# Fitting a nanobody to a Pseudarthrobacter antitoxin

A protein surface that mixes oily and charged side chains poses two problems at once: a binder has to cover the nonpolar groups without leaving buried charges unpaired. The surface here belongs to a type II toxin-antitoxin system prevent-host-death family antitoxin from an unclassified Pseudarthrobacter, and the binder is a 124-residue nanobody. Every structure and binding outcome below is computed, not measured.

Target sequence: MAAFELIMTITAENKAAMDHQIAEAERIAIARAVVDGTKGIMVTRHKPNLCTVVLSDEVPYGLTRERLLM

Starting nanobody: QVQLVESGGGLVQAGGSLRLSCAASRRTSGIYAMAWFRQAPGKEREFVAKIIVIVNSTTYGDSVKGRFTISRDNAEYLVYLQMDSLKPEDTAVYYCAATRRTEYGDDADGYDYWGQGTQVTVSS

Folding the sequences together gives this model.
């Protein structure tokens, strides 16, 4: 059983595009999290133009957690 | 399960360069991040650099920023630490580490897999 599953890597040119793509990725992640049943969602902002959305067993099922590395 | 093997350590003059390598002994598709730490005699283990392998996002300790570069080769399951402008203060045993955890910091406690270490000695 994998500890995490990568849903999407987001590279965006501006804040509006980033926010839009994160919202879409979260919707996809929620659908996948329901099928998985054991993981929550971790959104990590690596840089202003780079973000990942993963399912993680370190986030309780039904929750979304955000982390900023910048 | 994941076994890490460092190589590339040695003796070098101040101002010189070394490149460390870390090879995983088995497929690491579940690894989230890999990192280099170092430990000088009588000191606690110090964070050097990390790479979040799913996106190649890198972070550096303040003492090495601008001088060291972490990178990896997806095809070879290898992580490198290029060390330039070496100083005697960089003398330490360098350890490769890996974690499957998505919630981790720059602390050694967040890393589950460790190599045996490779000695780097920088002479003045």
């Amino acid at each position: 059983m994998a500890a995490f599953e990568l849903i999407m890597t987001i590279t965006a040119e501006n804040k509006a595009a980033m926010d839009h793509q994160i919202a879409e990725a979260e919707r996809i992640a929620i659908a996948r999290a329901v099928v998985d049943g054991t993981k929550g969602i971790m959104v990590t902002r690596h840089k202003p133009n780079l973000c990942t959305v993963v399912l993680s067993d370190e986030v309780p099922y039904g929750l979304t957690r955000e982390r900023l590395l910048m | 399960q994941v076994q890490l093997v460092e190589s590339g350590g040695g003796l070098v003059q101040a101002g010189g360069s070394l490149r460390l390598s870390c090879a995983a002994s088995r497929r690491t598709s579940g690894i989230y991040a890999m990192a280099w730490f170092r430990q000088a005699p009588g000191k606690e283990r110090e964070f050097v650099a990390k790479i979040i392998v799913i996106v190649n996002s890198t972070t550096y300790g303040d003492s090495v920023k601008g001088r060291f570069t972490i990178s990896r080769d997806n095809a070879e399951y290898l992580v490198y630490l290029q060390m330039d402008s070496l100083k005697p203060e960089d003398t330490a045993v360098y350890y490769c580490a890996a974690t499957r955890r998505t919630e981790y910091g720059d602390d050694a406690d967040g890393y589950d897999y460790w190599g045996q270490g490779t000695q780097v000695t920088v002479s003045s």

Residues are numbered sequentially along each chain, not by an antibody scheme. Mutations are always in the nanobody, and each variant is compared with the working design, the best so far. Initially that is the starting nanobody, which has no reliable predicted placement on the target.

## Y32L

For variant Y32L, predicted target affinity is lower than the working design's. Leucine keeps this CDR1 position hydrophobic but gives up the ring and hydroxyl. Neither version docks convincingly, so no particular contact can be blamed.

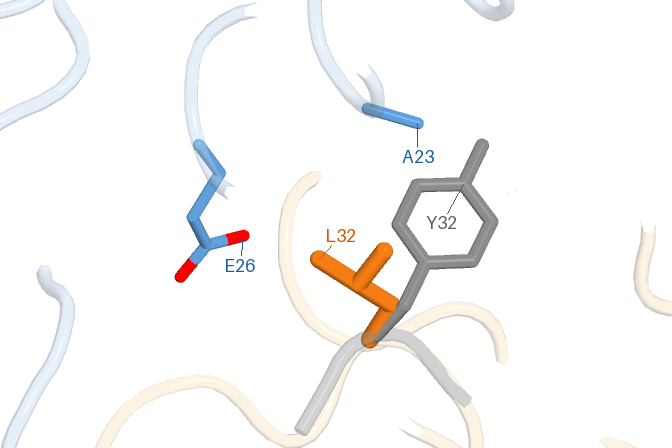
Y32L near target A23 and E26, with the old binder overlaid on the new pose; in all close-ups the old side chain is gray, the new one orange and target residues blue. Throughout, dashed lines are the polar contacts of just the one model drawn; the discussion ignores those that don't recur across predictions.

## G30H+Y32L+T102V

The G30H+Y32L+T102V variant shows poorer predicted binding. Histidine replaces a flexible CDR1 glycine alongside the same leucine, while in CDR3 valine swaps threonine's hydroxyl for a methyl. The placement stays uncertain, and the three effects cannot be separated.

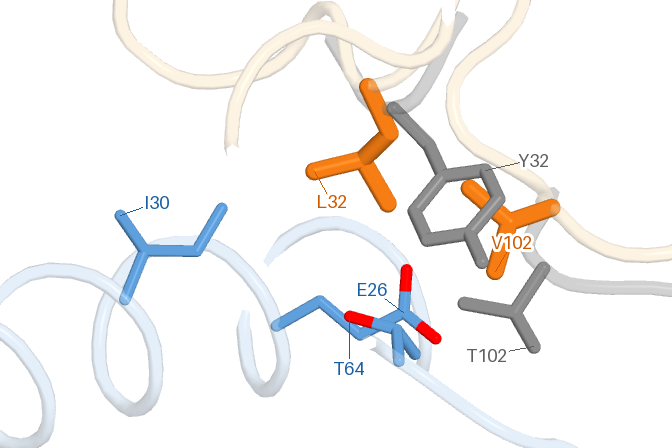
T102V and Y32L with target E26, I30 and T64, the old binder overlaid on the new pose.

## Y32I+I54Y+V55E

With Y32I+I54Y+V55E, predicted binding deteriorates. CDR1 loses an aromatic ring, and two branched hydrophobic residues in CDR2 give way to a bulky phenol and a negative charge. No dependable interface emerges to explain the decline.

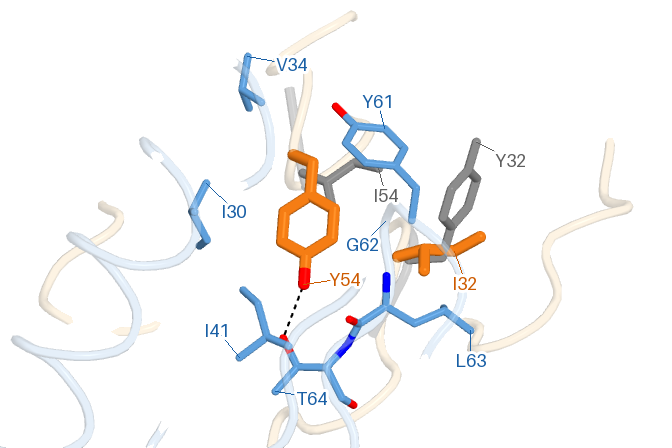
I54Y and Y32I with target I30, V34, I41 and Y61, the old binder overlaid on the new pose.

## I31P+E103G+Y104N

For I31P+E103G+Y104N, the prediction is reduced binding. Proline constrains the CDR1 backbone, while CDR3 loses a carboxylate and a ring. That removes potential contact groups, although the docking is too uncertain to say which matters.

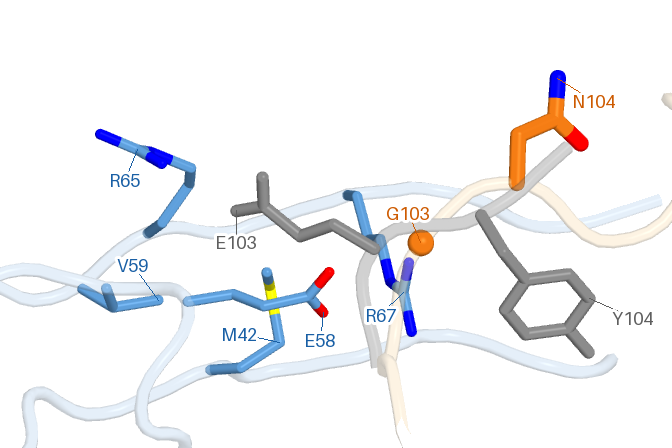
E103G and Y104N with target M42, E58, R65 and R67.

## G30I+Y32N+I52L

G30I+Y32N+I52L is expected to impair binding to the target. CDR1 gains hydrophobic bulk at one position and trades its ring for a small amide at another, while leucine shifts a branch point in CDR2. The nanobody still finds no settled orientation.

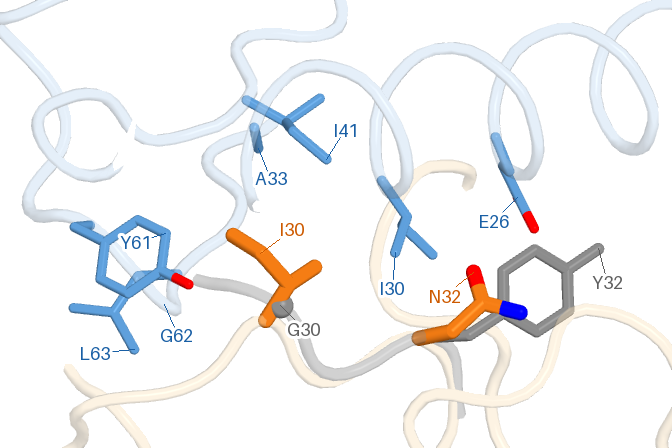
G30I and Y32N with target E26, I30, I41 and Y61, the old binder overlaid on the new pose.

## R100K+T102F

Variant R100K+T102F has lower predicted affinity than the working design. Lysine preserves a CDR3 positive charge, and phenylalanine adds a large, flat hydrophobic group nearby. This pairing does not produce a trustworthy complex.

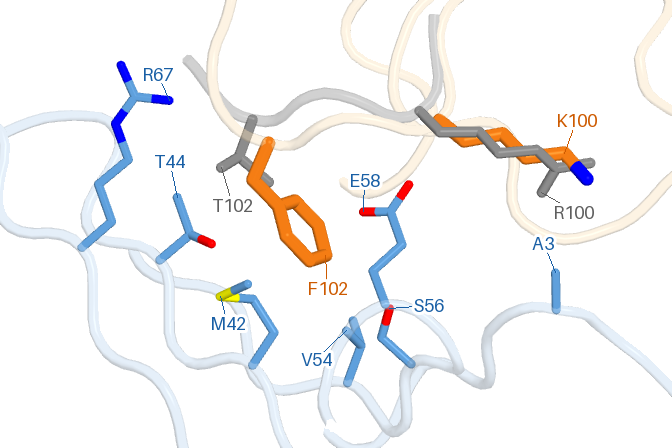
T102F and R100K with target M42, V54, E58 and R67, the old binder overlaid on the new pose.

## R100L+E103D

The R100L+E103D variant shows poorer modelled binding. CDR3 loses a positive charge, and its acid at 103 becomes one methylene shorter. Shorter reach could hinder ion pairing, but there are no reliable contacts to test that idea.

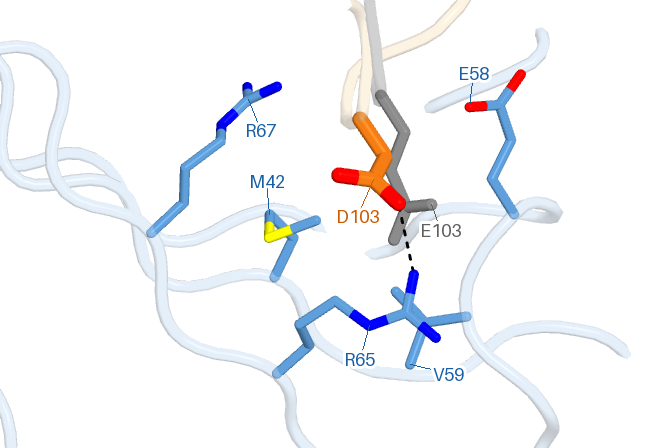
E103D with target M42, E58, R65 and R67.

## T102R

With T102R, predicted binding falls below that of the working design. A long, cationic side chain replaces the small CDR3 threonine, following two existing arginines. The added charge does not settle the nanobody on any site.

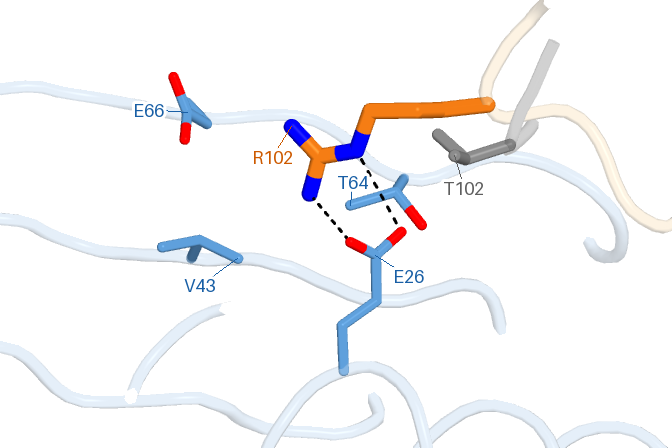
T102R with target E26, V43, T64 and E66, the old binder overlaid on the new pose.

## Y32W

For Y32W, the calculation points to reduced binding. Tryptophan enlarges the CDR1 aromatic surface but removes the hydroxyl. The placement remains doubtful, so a bigger ring here is evidently not enough.

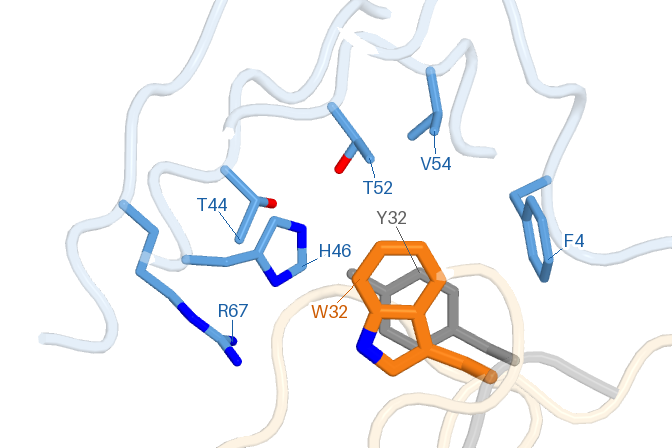
Y32W with target F4, T44, H46 and R67.

## T102N

T102N is predicted to weaken binding to the target. Asparagine keeps this CDR3 position polar while discarding threonine's beta branch and methyl group. Again, no credible interface appears.

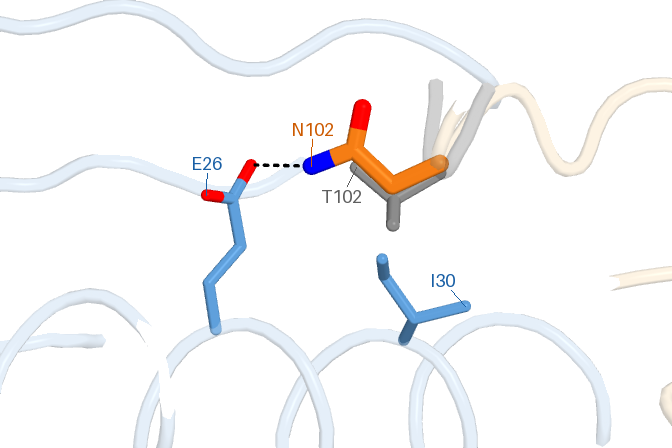
T102N with target E26 and I30, the old binder overlaid on the new pose.

## G30M+Y32W+T102Y

For variant G30M+Y32W+T102Y, computed affinity is lower. All three side chains grow, two in CDR1 and one in CDR3. The orientation stays unresolved despite the extra surface, suggesting that bulk alone cannot anchor these loops.

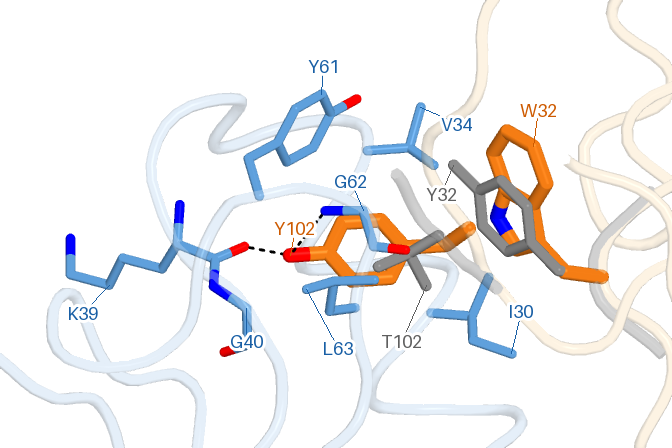
T102Y and Y32W with target I30, V34, Y61 and L63, the old binder overlaid on the new pose.

## G30S+I54V

The G30S+I54V variant shows weaker predicted binding. Serine adds a small polar side chain to CDR1, and valine trims one carbon from CDR2. Without a secure placement, neither can be singled out.

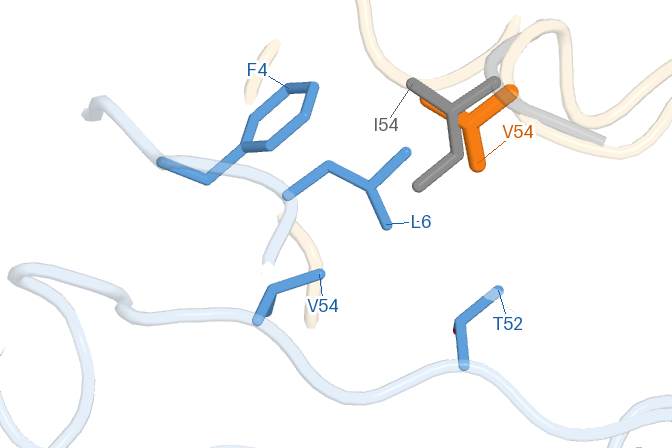
I54V with target F4, L6, T52 and V54.

## S57A+R101F

With S57A+R101F, modelled binding deteriorates. CDR2 loses a hydroxyl, and a CDR3 arginine becomes a neutral aromatic residue. Both changes reduce polarity, but the docking remains ambiguous and the working design is still the starting sequence.

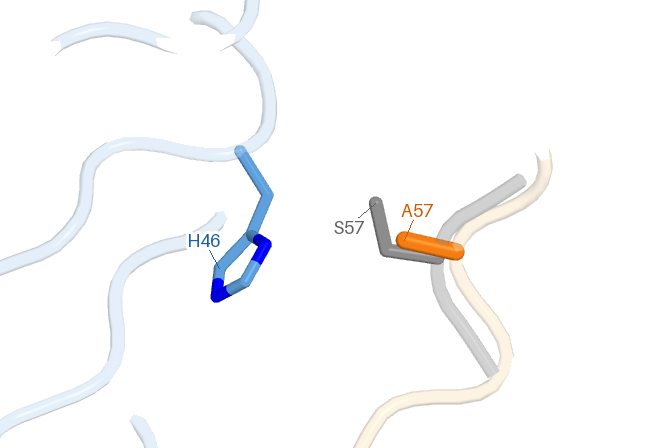
S57A with target H46.

## T102I

For T102I, the prediction is greatly enhanced binding. Where the threonine version has no defined interface, this CDR3 isoleucine packs against target F4, M42, S56 and E58, and its backbone hydrogen-bonds to target E58 and R67.

Isoleucine retains threonine's beta branch but replaces the hydroxyl with an ethyl group. The likely benefit is a compact nonpolar contact that also holds the backbone where it can hydrogen-bond. Arginine and asparagine each fare worse here, consistent with a need for hydrophobicity. So do the variants containing valine, phenylalanine or tyrosine, hinting that size and shape matter too, though their other mutations cloud the comparison. T102I becomes the working design.

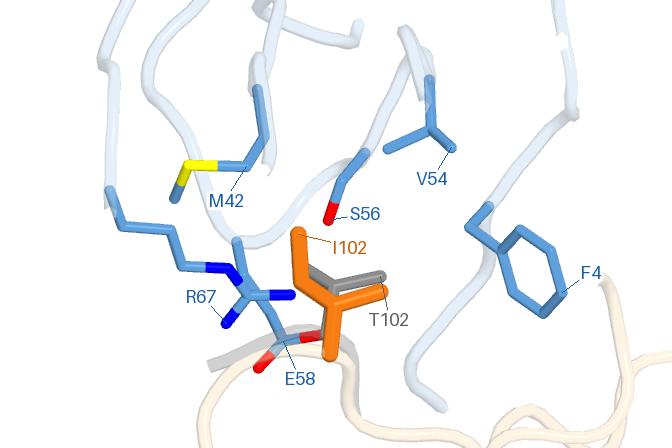
T102I with target F4, M42, V54, S56, E58 and R67.

## R101L

R101L, added to T102I, is predicted to impair binding to the target. Both arginine and leucine at this CDR3 position pack against target E58. Elsewhere, nanobody V55 gains contact with target T52, and nanobody S57 gains a hydrogen bond to target H46.

Those gains do not explain the decline. Losing a positive charge beside an acidic residue plausibly costs something, even though no salt bridge is seen for the arginine. R101 stays.

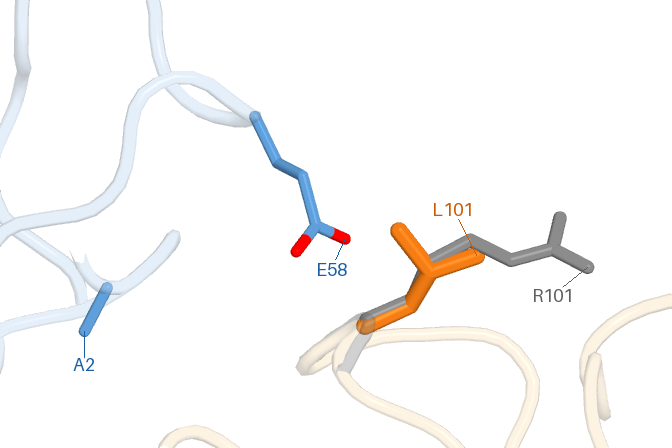
R101L with target A2 and E58.

## I31F+S57I

Variant I31F+S57I has higher predicted affinity than the working design. In CDR1, phenylalanine only grazes target F4, as isoleucine does. In CDR2, serine's marginal contact with target H46 becomes isoleucine packing against both H46 and K47, and nanobody V55 now rests on target L50.

A histidine ring and the hydrocarbon stem of a lysine both offer surface for nonpolar packing. The contacts therefore point toward S57I, but neither mutation is tested alone. Both join T102I in the working design.

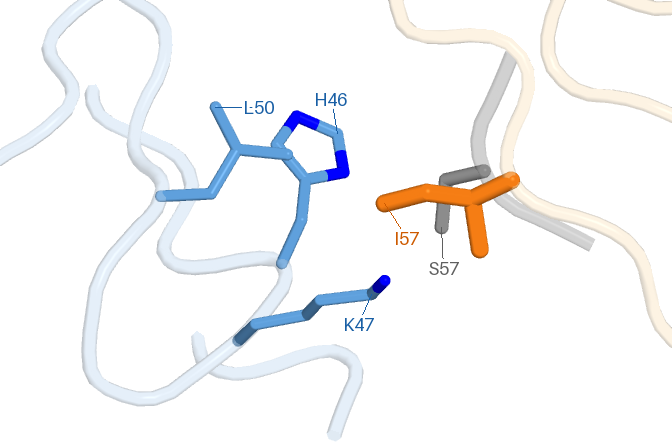
S57I with target H46, K47 and L50.

## G30S+A108P+G110D

The G30S+A108P+G110D variant shows better predicted binding. Position 30 in CDR1 only brushes target F4 before and after, and CDR3 positions 108 and 110 make no persistent target contact in either version. The changes are indirect: nanobody I102 gains target V54 and loses F4, while nanobody E103 loses its packing against target M42.

Replacing two glycines and adding a proline may stiffen the loops, but the contacts do not establish the cause or credit any one mutation. G30S also appears in the poorer G30S+I54V variant, on a different background. All three are kept.

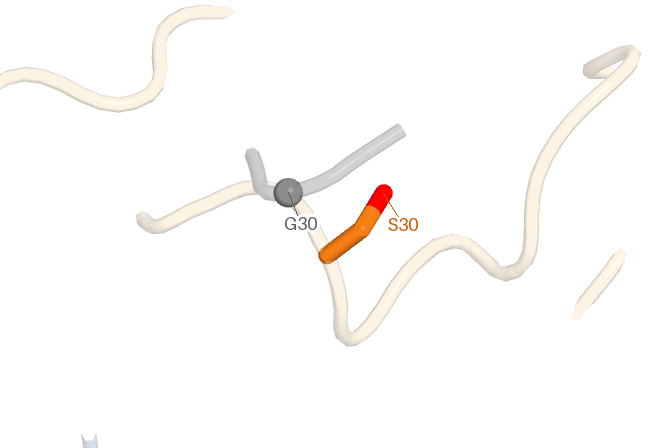
G30S, with no target residue close enough to be drawn.

## The resulting design

The best design overall carries G30S+I31F+S57I+T102I+A108P+G110D. Its predicted binding is far better than the starting nanobody's, although the modelled interface is only moderately confident.

Final nanobody: QVQLVESGGGLVQAGGSLRLSCAASRRTSSFYAMAWFRQAPGKEREFVAKIIVIVNITTYGDSVKGRFTISRDNAEYLVYLQMDSLKPEDTAVYYCAATRRIEYGDDPDDYDYWGQGTQVTVSS

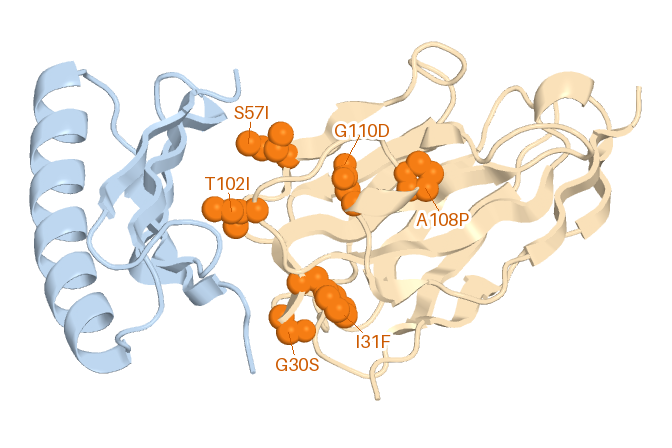
The whole final complex, with the target pale blue, the nanobody pale orange and side chains that differ from the start as orange spheres.

## What this target wants from a binder

The predictions favor branched hydrophobic side chains against the target's strands, with polar partners for its charges. The clearest preference is isoleucine at nanobody position 102, packing against target M42, V54, S56 and E58 while its backbone bonds to E58 and R67. On either side, a cation at nanobody 101 appears to suit target E58, and glutamate at 103 forms a salt bridge with target R67 and a backbone hydrogen bond to E58.

CDR2 supplies an aliphatic patch: nanobody I52, V55 and I57 surround target H46, with V55 also reaching L50 and I57 reaching K47. Nanobody I54 covers target F4, L6 and T52. In CDR1, Y32 provides a ring for target F4 and a hydrogen bond to R67.

The predictions argue against arginine or asparagine at nanobody 102, leucine at 101, and leucine or tryptophan at 32, although position 32 is varied only before a reliable pose exists. Large rings at 102, and shortening or charging the CDR2 patch, also look unpromising, on the weaker evidence of combined mutations.